How does an antibody grip a helical surface where greasy side chains lie among charged ones, most of them acidic? It has to cover the nonpolar patches without stranding a charge away from water. That is the problem posed by a carrier domain-containing protein from an unclassified Azospirillum, possibly represented here by just one domain.

The target sequence is: MIVTQLVATVLKVEPSSVTSETSMKTTPEWDSLRHMELILAIEDRFGLILDGDEIACMTTVGSIHDVLRLKGVMQ

The starting antibody Fv is: VH: EVQLVQSGAEVKKPGESLRISCKGSGYTFTMFDISWVRQMPGKGLEWMGRIDPEDSDTNYSPSFQGHVTLSADKSISTAYLQWSSLKASDTAIYYCARSVKGFGGTFDSWGQGTLVTVSS VL: DIQMTQSPSSLSASVGDRVTITCRASQSIERFLNWYQQKPGKAPKLLIYAANRLQSGVPSRFSGRLSGTDFTLTISSLQPEDFATYYCQQFIDTPYTFGQGTKVEIK

Here is the predicted structure of the unmutated complex.
Amino acid sequence: MIVTQLVATVLKVEPSSVTSETSMKTTPEWDSLRHMELILAIEDRFGLILDGDEIACMTTVGSIHDVLRLKGVMQ
Amino acid sequence: EVQLVQSGAEVKKPGESLRISCKGSGYTFTMFDISWVRQMPGKGLEWMGRIDPEDSDTNYSPSFQGHVTLSADKSISTAYLQWSSLKASDTAIYYCARSVKGFGGTFDSWGQGTLVTVSS
Amino acid sequence: DIQMTQSPSSLSASVGDRVTITCRASQSIERFLNWYQQKPGKAPKLLIYAANRLQSGVPSRFSGRLSGTDFTLTISSLQPEDFATYYCQQFIDTPYTFGQGTKVEIK
């Protein structure tokens, strides 16, 4: 929900088009610059500092949720 | 522990070929890009190019396009920098460095460097 | 290519001093700037990414700021181990480019 909103906002796409399978590989709007913006938005929203290994896993909406659950900031 | 271990120093003559290596450990090698950075004696840092080890997708700096070749063997977690014909001006320290895909230019771990000396 | 201009080229300071290094981009790079420390004979080490984000394991005396195309690295209380050369680097567009470096010497 909050991740879906952040993704839709940063990528400038419709929130209804964002699913757990939405990925950097398959979404043209999700380029390198937008990815950096998204990671920073997530860090700011959840009060986190993400390391390179965590960020490397965060290439789909689903994997973003998984990392956030592992960090203890999401159910 | 993330480590990038590079092959040893090289002494070569102009016109010779060379391939140096960078072996990653302590992380999933194919989840990160590998970049190569040159540091000429007494000079600053120059980005040469990057490779995605998963599919070998490669970008070169215009200054190095056509002069060097980047490659990777993901089965042994190793990236390579290669010259087909060295020049004296290739004398430098060469670093490999990893970056998160999509964070392309942020180098969070570096190899120890490989000194390449090219002289007649 | 985006040029990164650092100042000063070198400086000398005493242990405990507040040190500021500046880096100017030739065009807008938003916040896509990194700071590295390089000690003699060693590989560079990432200190700060995205202008002001402190890399894990880096002491809190290091900080980064941005204003437009001007970026600063500050060491709030210089320590003997901070003797090094510092580089800024933009990563908004390829080729990624570094500043020329700032050598910090301890008096």

All structures here are computed, and the effect of each sequence change is inferred from a prediction, not measured. Numbering runs sequentially along each chain, with no antibody scheme, and binder residues are marked VH or VL. Each mutant is built on and compared with the baseline, the best design so far.

At the outset, VH loops meet the target's Gly52, Asp53, Ile55 and Ala56, and reach across to His35, Met36 and Ile39. VL covers target Leu33, Met36 and Leu40, and pairs VL Arg53 with target Glu43 and Asp44.

What does VH Phe32Tyr/Phe103Tyr do to predicted binding? It enhances it, and this mutant becomes the baseline. In CDR-H1, VH Tyr32 gives up packing against target Asp53 and Ala56 but hydrogen-bonds to the side chain and backbone of Asp53. In CDR-H3, VH Tyr103 keeps the phenylalanine's contacts with target His35, Met36, Ile39 and Ile55. The new hydrogen bonds may help, although VH Arg98 loses its salt bridge to Asp53 and VL Tyr49 its hydrogen bond to target Glu43.

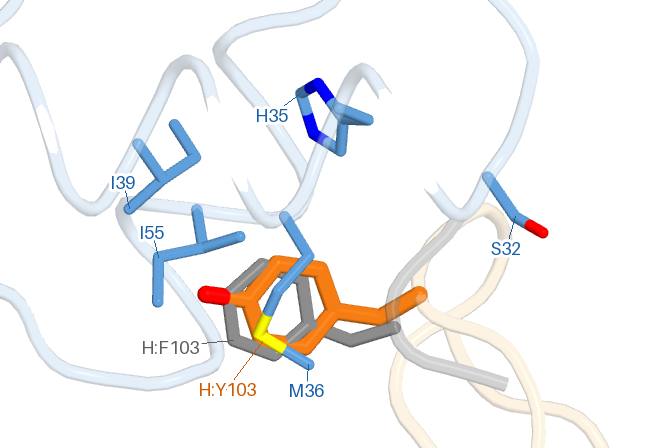
VH Phe103Tyr beside target His35, Met36, Ile39 and Ile55, with the old side chain gray, the new one orange and target residues blue. Each close-up shows one of several predicted models, with close polar atoms joined by dashes; the discussion ignores those that don't recur across predictions.

Is VL Arg31Tyr/Phe32Trp a weaker or stronger partner for the target? Weaker, the model suggests, so the baseline stands. In CDR-L1, VL Tyr31 only grazes target Leu40, which the arginine lay against, and a positive charge near an acidic surface is gone. VL Trp32 reaches the same Leu33, Met36 and Glu37 as the phenylalanine, so its extra bulk finds no new partner.

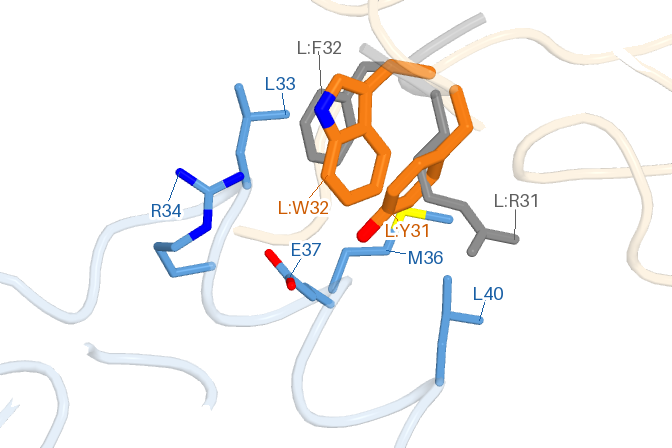
VL Arg31Tyr/Phe32Trp with target Leu33, Arg34, Met36, Glu37 and Leu40.

Does VL Ala50Val/Arg53Lys compromise predicted binding relative to the baseline? Yes, severely, and it is dropped. The model finds no reliable arrangement for the complex, so only the old CDR-L2 contacts offer clues. VL Arg53 rests on target Leu40 while bridging to Glu43 and Asp44, and lysine may be unable to replace that broad guanidinium group. Alternatively, valine may crowd the spot where VL Ala50 brushes target Met36 and Leu40.

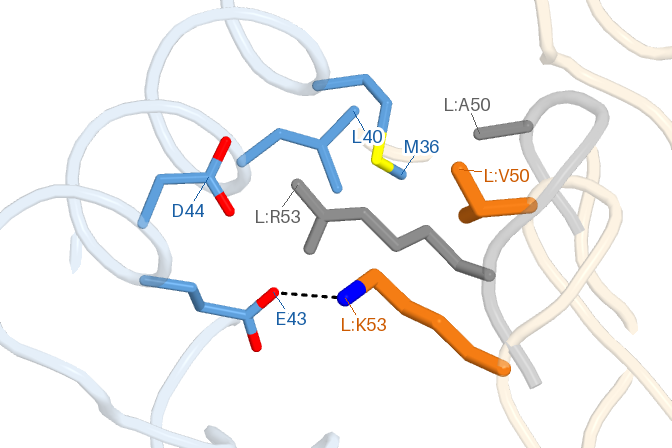
VL Ala50Val/Arg53Lys with target Met36, Leu40, Glu43 and Asp44.

How would you characterise the impact of VH Val100Ile/Gly102Asn on the bound state? It is predicted to be greatly stabilised, and both CDR-H3 mutations are carried forward. VH Ile100 meets the same target Gly52, Ile55 and Ala56 as valine, perhaps filling the space better. VH Asn102 settles against target Met24, which glycine scarcely reached. Meanwhile, hydrogen bonding to target Asp53 passes from VH Tyr32 to VH Thr28. Neither mutation can be credited alone.

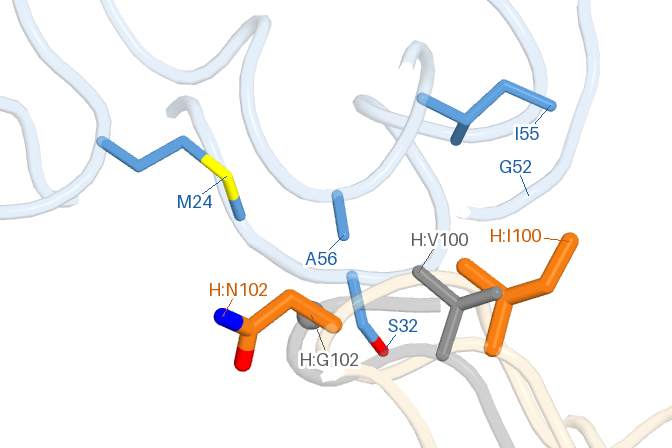
VH Val100Ile/Gly102Asn with target Met24, Ser32, Gly52, Ile55 and Ala56.

What happens to modelled binding with VH Tyr32Phe/Tyr103Phe? It is badly impaired, so the tyrosines stay. VH Phe32 adds packing against target Asp53 and Ala56 to its Gly52 contact, and VH Phe103 keeps the tyrosine's partners, while VH Thr28 loses its hydrogen bond to Asp53. At least one hydroxyl seems to matter, though the contacts do not show why.

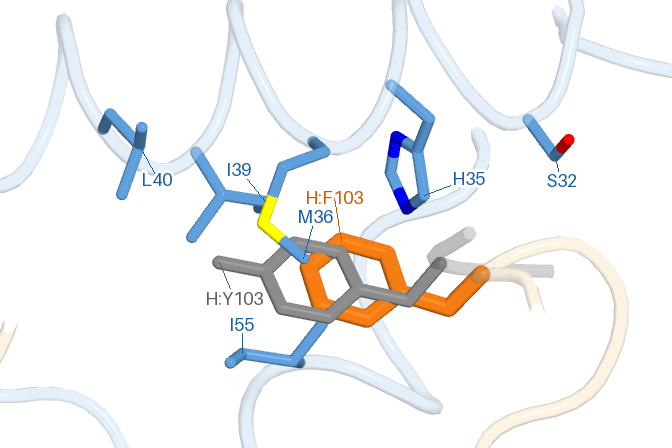
VH Tyr103Phe with target Ser32, His35, Met36, Ile39, Leu40 and Ile55.

Does VL Phe91Leu/Ile92Gly make a weaker or stronger partner? Weaker, by prediction, and it is set aside. In CDR-L3, VL Phe91 spans target Leu33 and Met36, whereas leucine holds only Met36. VL position 92 merely skims Leu33 before and after. The lost reach of the ring is a plausible cause, though glycine could also loosen the loop.

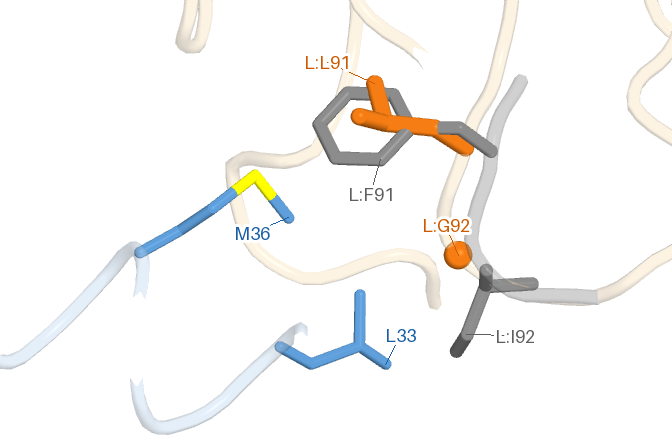
VL Phe91Leu/Ile92Gly with target Leu33 and Met36.

Is predicted binding compromised by VH Thr28Tyr with VL Phe32Gly? Yes, heavily, and the baseline holds. The VL Phe32 ring lies across target Leu33, Arg34, Met36 and Glu37, and glycine keeps no lasting contact. VH Tyr28 forfeits the threonine's hydrogen bond to target Asp53, but VH Tyr32 resumes bonding there, which makes the missing ring the likelier cause.

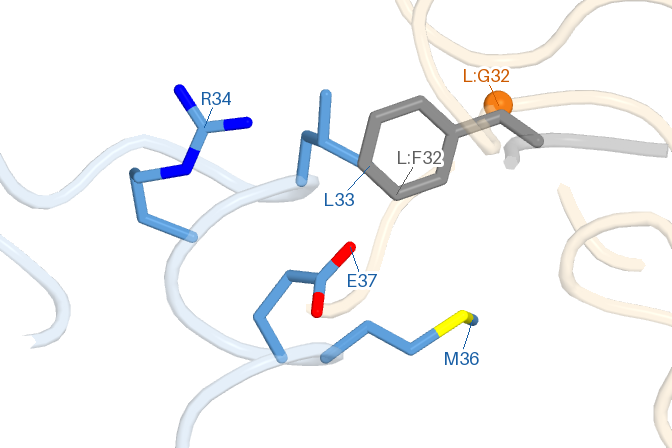
VL Phe32Gly with target Leu33, Arg34, Met36 and Glu37.

How does VH Thr28Asn/Met31Asn affect the bound state? The model has it stabilised, and this becomes the baseline. VH Met31 lay against target Ala56 and Cys57; asparagine keeps the Ala56 contact and hydrogen-bonds to Asp53. VH Asn28 lets go of the threonine's bond to that aspartate. The donor role thus moves along CDR-H1, and a neutral amide may suit this acidic spot better than methionine does.

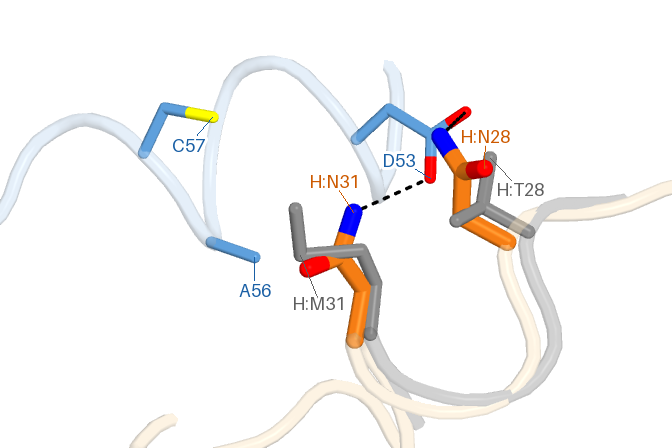
VH Thr28Asn/Met31Asn with target Asp53, Ala56 and Cys57.

What does VH Asn102Pro with VL Ala50Pro do to expected binding? It impairs it sharply, and neither proline is kept. VH Pro102 leaves target Met24 for His35, while VL Pro50 presses on Leu40, which alanine only brushed. Proline restricts the backbone and removes its amide hydrogen, so either loop may be distorted despite the new contacts.

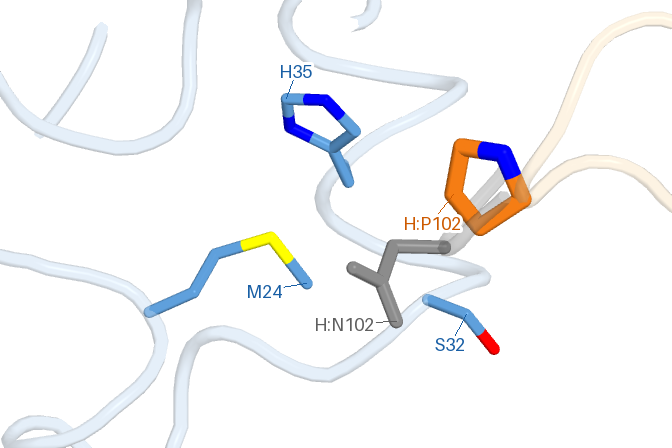
VH Asn102Pro with target Met24, Ser32 and His35.

Is VH Asn102Asp/Tyr103Arg expected to be a weaker or stronger partner? Much weaker, so the baseline stands. VH Arg103 abandons target His35, Met36, Ile39 and Ile55 for Ser32, and VH Asp102 loses Met24. VL Phe91 also comes away from target Leu33 and Met36. A charged side chain probably fits poorly in the largely nonpolar tyrosine site, with effects that spread to VL.

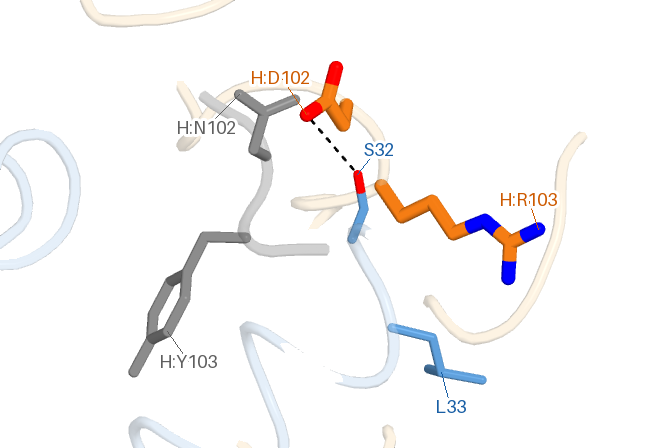
VH Asn102Asp/Tyr103Arg near target Ser32 and Leu33, with the old binder laid onto the new pose.

Does VH Tyr103Ile with VL Ala50Gly compromise modelled binding? Yes, and it is not adopted. VH Ile103 retains target His35 and Met36 but falls short of Ile39 and Ile55, suggesting that the site rewards reach as well as nonpolar character. VL Gly50 loses the alanine's faint touch on target Leu40.

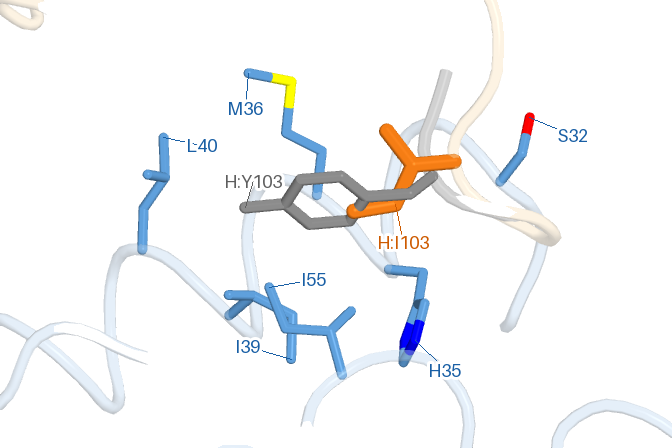
VH Tyr103Ile with target Ser32, His35, Met36, Ile39, Leu40 and Ile55.

What is the impact of VH Asn31Ser with VL Arg53Thr on the bound state? It is strongly destabilised in the prediction, and the mutant is discarded. No dependable placement of the antibody emerges. Threonine cannot replace the salt bridges from VL Arg53 to target Glu43 and Asp44, and serine may be too short to bond to Asp53 as VH Asn31 does. The earlier lysine mutant also left the placement uncertain, which points toward the arginine without isolating it.

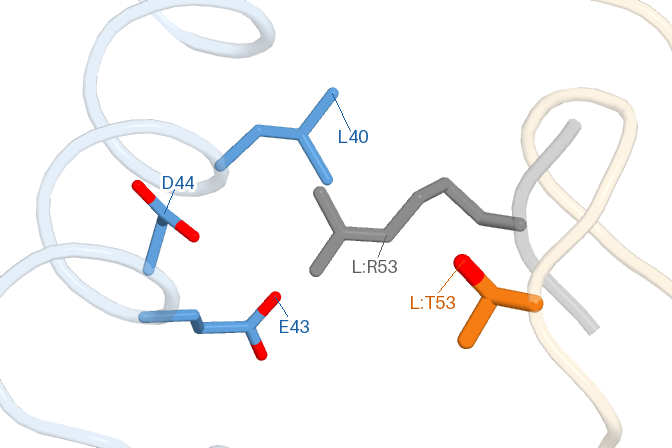
VL Arg53Thr with target Leu40, Glu43 and Asp44.

How does predicted binding respond to VH Asn28Asp/Gly104Leu? It falls steeply, leaving the baseline in place. VH Asp28, like the asparagine, hardly meets target Asp53, but it brings a like charge into the vicinity. VH Leu104 lies against target Ser32, where glycine only skirted Ser32 and Leu33. Repulsion or a crowded CDR-H3 could be responsible; the contacts do not decide.

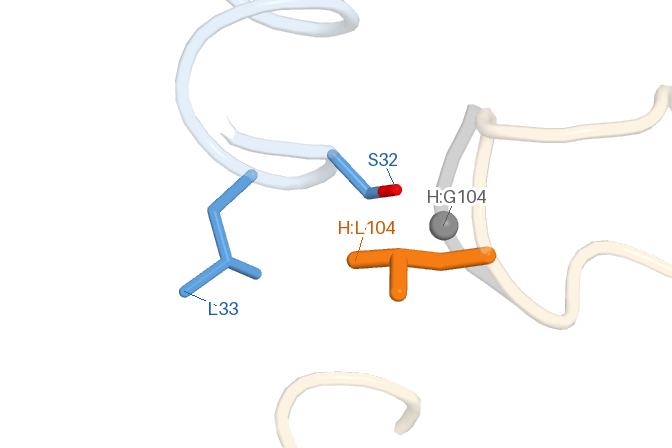
VH Gly104Leu with target Ser32 and Leu33.

Would VH Asn31Asp/Gly104Ser be a weaker or stronger partner? Far weaker, the model indicates, so it is dropped. VH Asp31 still touches target Ala56, but the hydrogen bond to Asp53 gives way to neighbouring negative charges. VH Ser104 gains contact with target Met36. Repulsion is a natural explanation, although both replacements of VH Gly104 accompany large losses, so the loop may also need glycine.

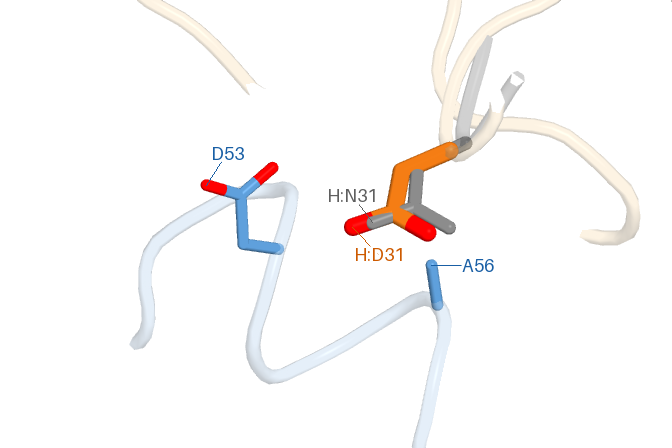
VH Asn31Asp with target Asp53 and Ala56.

Does VL Glu30Arg/Phe32Ala compromise expected binding? Yes, by a wide margin, and the baseline is retained. VL Glu30 pairs with target Arg34 while sitting close to Glu37. Arginine reverses that arrangement, pairing with Glu37 beside Arg34, and adds contact with Leu33. VL Ala32 loses target Met36 and Glu37 and hardly reaches Leu33. Since the charge swap trades one conflict for another, the lost ring is the more likely cause.

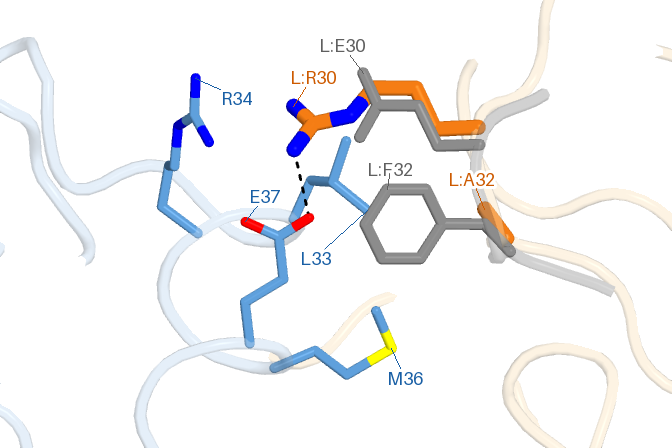
VL Glu30Arg/Phe32Ala with target Leu33, Arg34, Met36 and Glu37.

How would you describe the bound state with VH Asn102Asp and VL Phe91Met? It is computed to be destabilised, and neither mutation is kept. VH Asp102 stays against target Met24 but places a charge beside that nonpolar side chain. VL Met91, like leucine before it, holds target Met36 and loses Leu33. Either change could account for the decline.

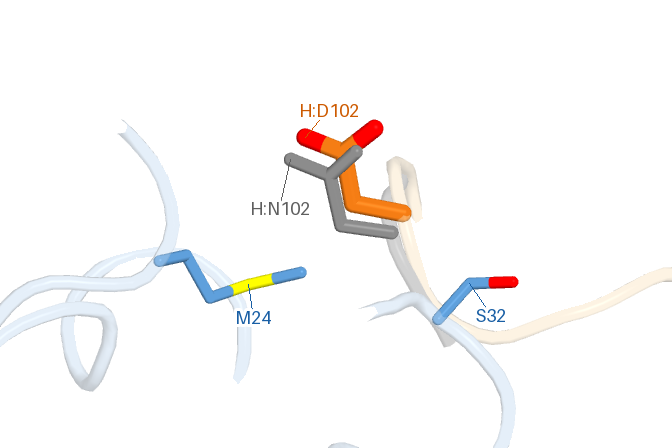
VH Asn102Asp with target Met24 and Ser32.

What does VL Phe32Ile/Phe91Ala do to modelled binding? It impairs it greatly, so both phenylalanines remain. VL Ile32 keeps only target Met36, losing Leu33 and Glu37, while VL Ala91 loses Leu33 and just grazes Met36. VH Tyr103 also slips from target His35. The smaller side chains apparently cannot cover the patch that the rings share.

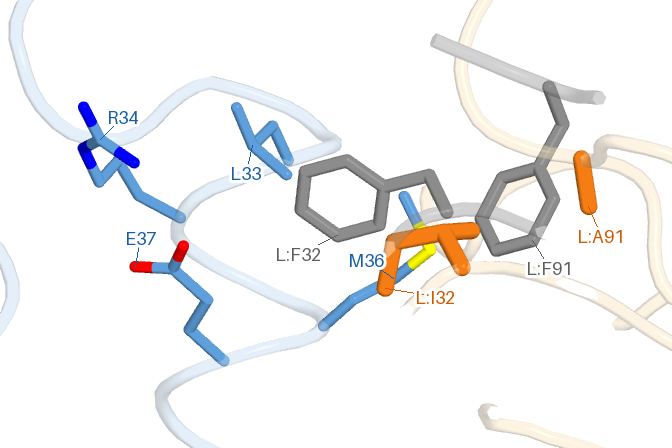
VL Phe32Ile/Phe91Ala with target Leu33, Arg34, Met36 and Glu37.

Is VH Tyr32Phe with VL Arg31Ser a weaker or stronger partner? Much weaker, according to the prediction, and the baseline stands. VH Phe32 again extends its packing from target Gly52 to Asp53 and Ala56, and VL position 31 only brushes Leu40 with either residue. These contacts do not explain the loss. Both returns to VH Phe32 fare badly, hinting that the hydroxyl matters, but removing a positive charge near an acidic target may also cost something.

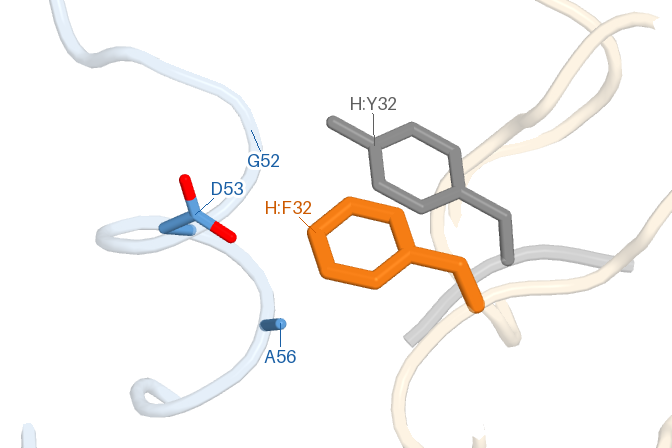
VH Tyr32Phe with target Gly52, Asp53 and Ala56.

The best design overall is therefore VH Thr28Asn/Met31Asn/Phe32Tyr/Val100Ile/Gly102Asn/Phe103Tyr with VL unchanged. It is predicted to bind far better than the starting antibody, and the model is confident about its interface.

Its sequence is: VH: EVQLVQSGAEVKKPGESLRISCKGSGYNFTNYDISWVRQMPGKGLEWMGRIDPEDSDTNYSPSFQGHVTLSADKSISTAYLQWSSLKASDTAIYYCARSIKNYGGTFDSWGQGTLVTVSS VL: DIQMTQSPSSLSASVGDRVTITCRASQSIERFLNWYQQKPGKAPKLLIYAANRLQSGVPSRFSGRLSGTDFTLTISSLQPEDFATYYCQQFIDTPYTFGQGTKVEIK

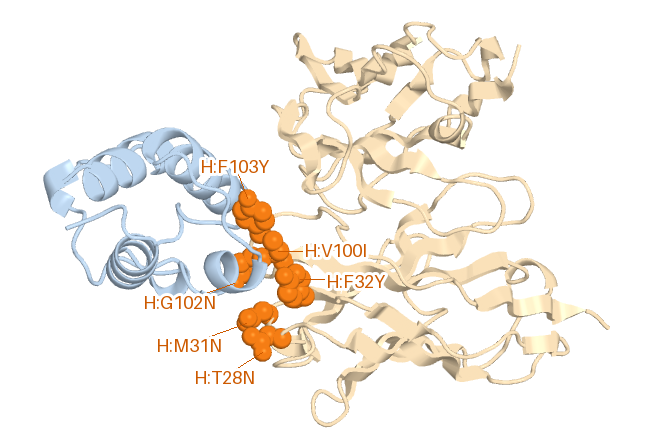
The whole final complex, with the target pale blue, the binder pale orange and side chains that differ from the start as orange spheres.

What, then, does this target want from a binder? Because the mutations come in pairs, preferences at single positions remain inferences. The predictions favor aromatic rings over the nonpolar centre: tyrosine at VH 103 spanning target His35, Met36, Ile39 and Ile55, and phenylalanines at VL 32 and VL 91 covering Leu33 and Met36. Beside these, they favor isoleucine at VH 100 against target Gly52 and Ile55, and neutral asparagine at VH 102 against Met24.

Around the acidic edges, the predictions favor side chains that can donate hydrogen bonds: asparagine at VH 31 for target Asp53, tyrosine at VH 32 beside Gly52, and arginine at VL 53 lying across Leu40 to reach Glu43 and Asp44. They disfavor aspartate near target Asp53 or Met24, smaller or charged replacements for the central rings, and departures from the compact VH Gly104 and VL Ala50.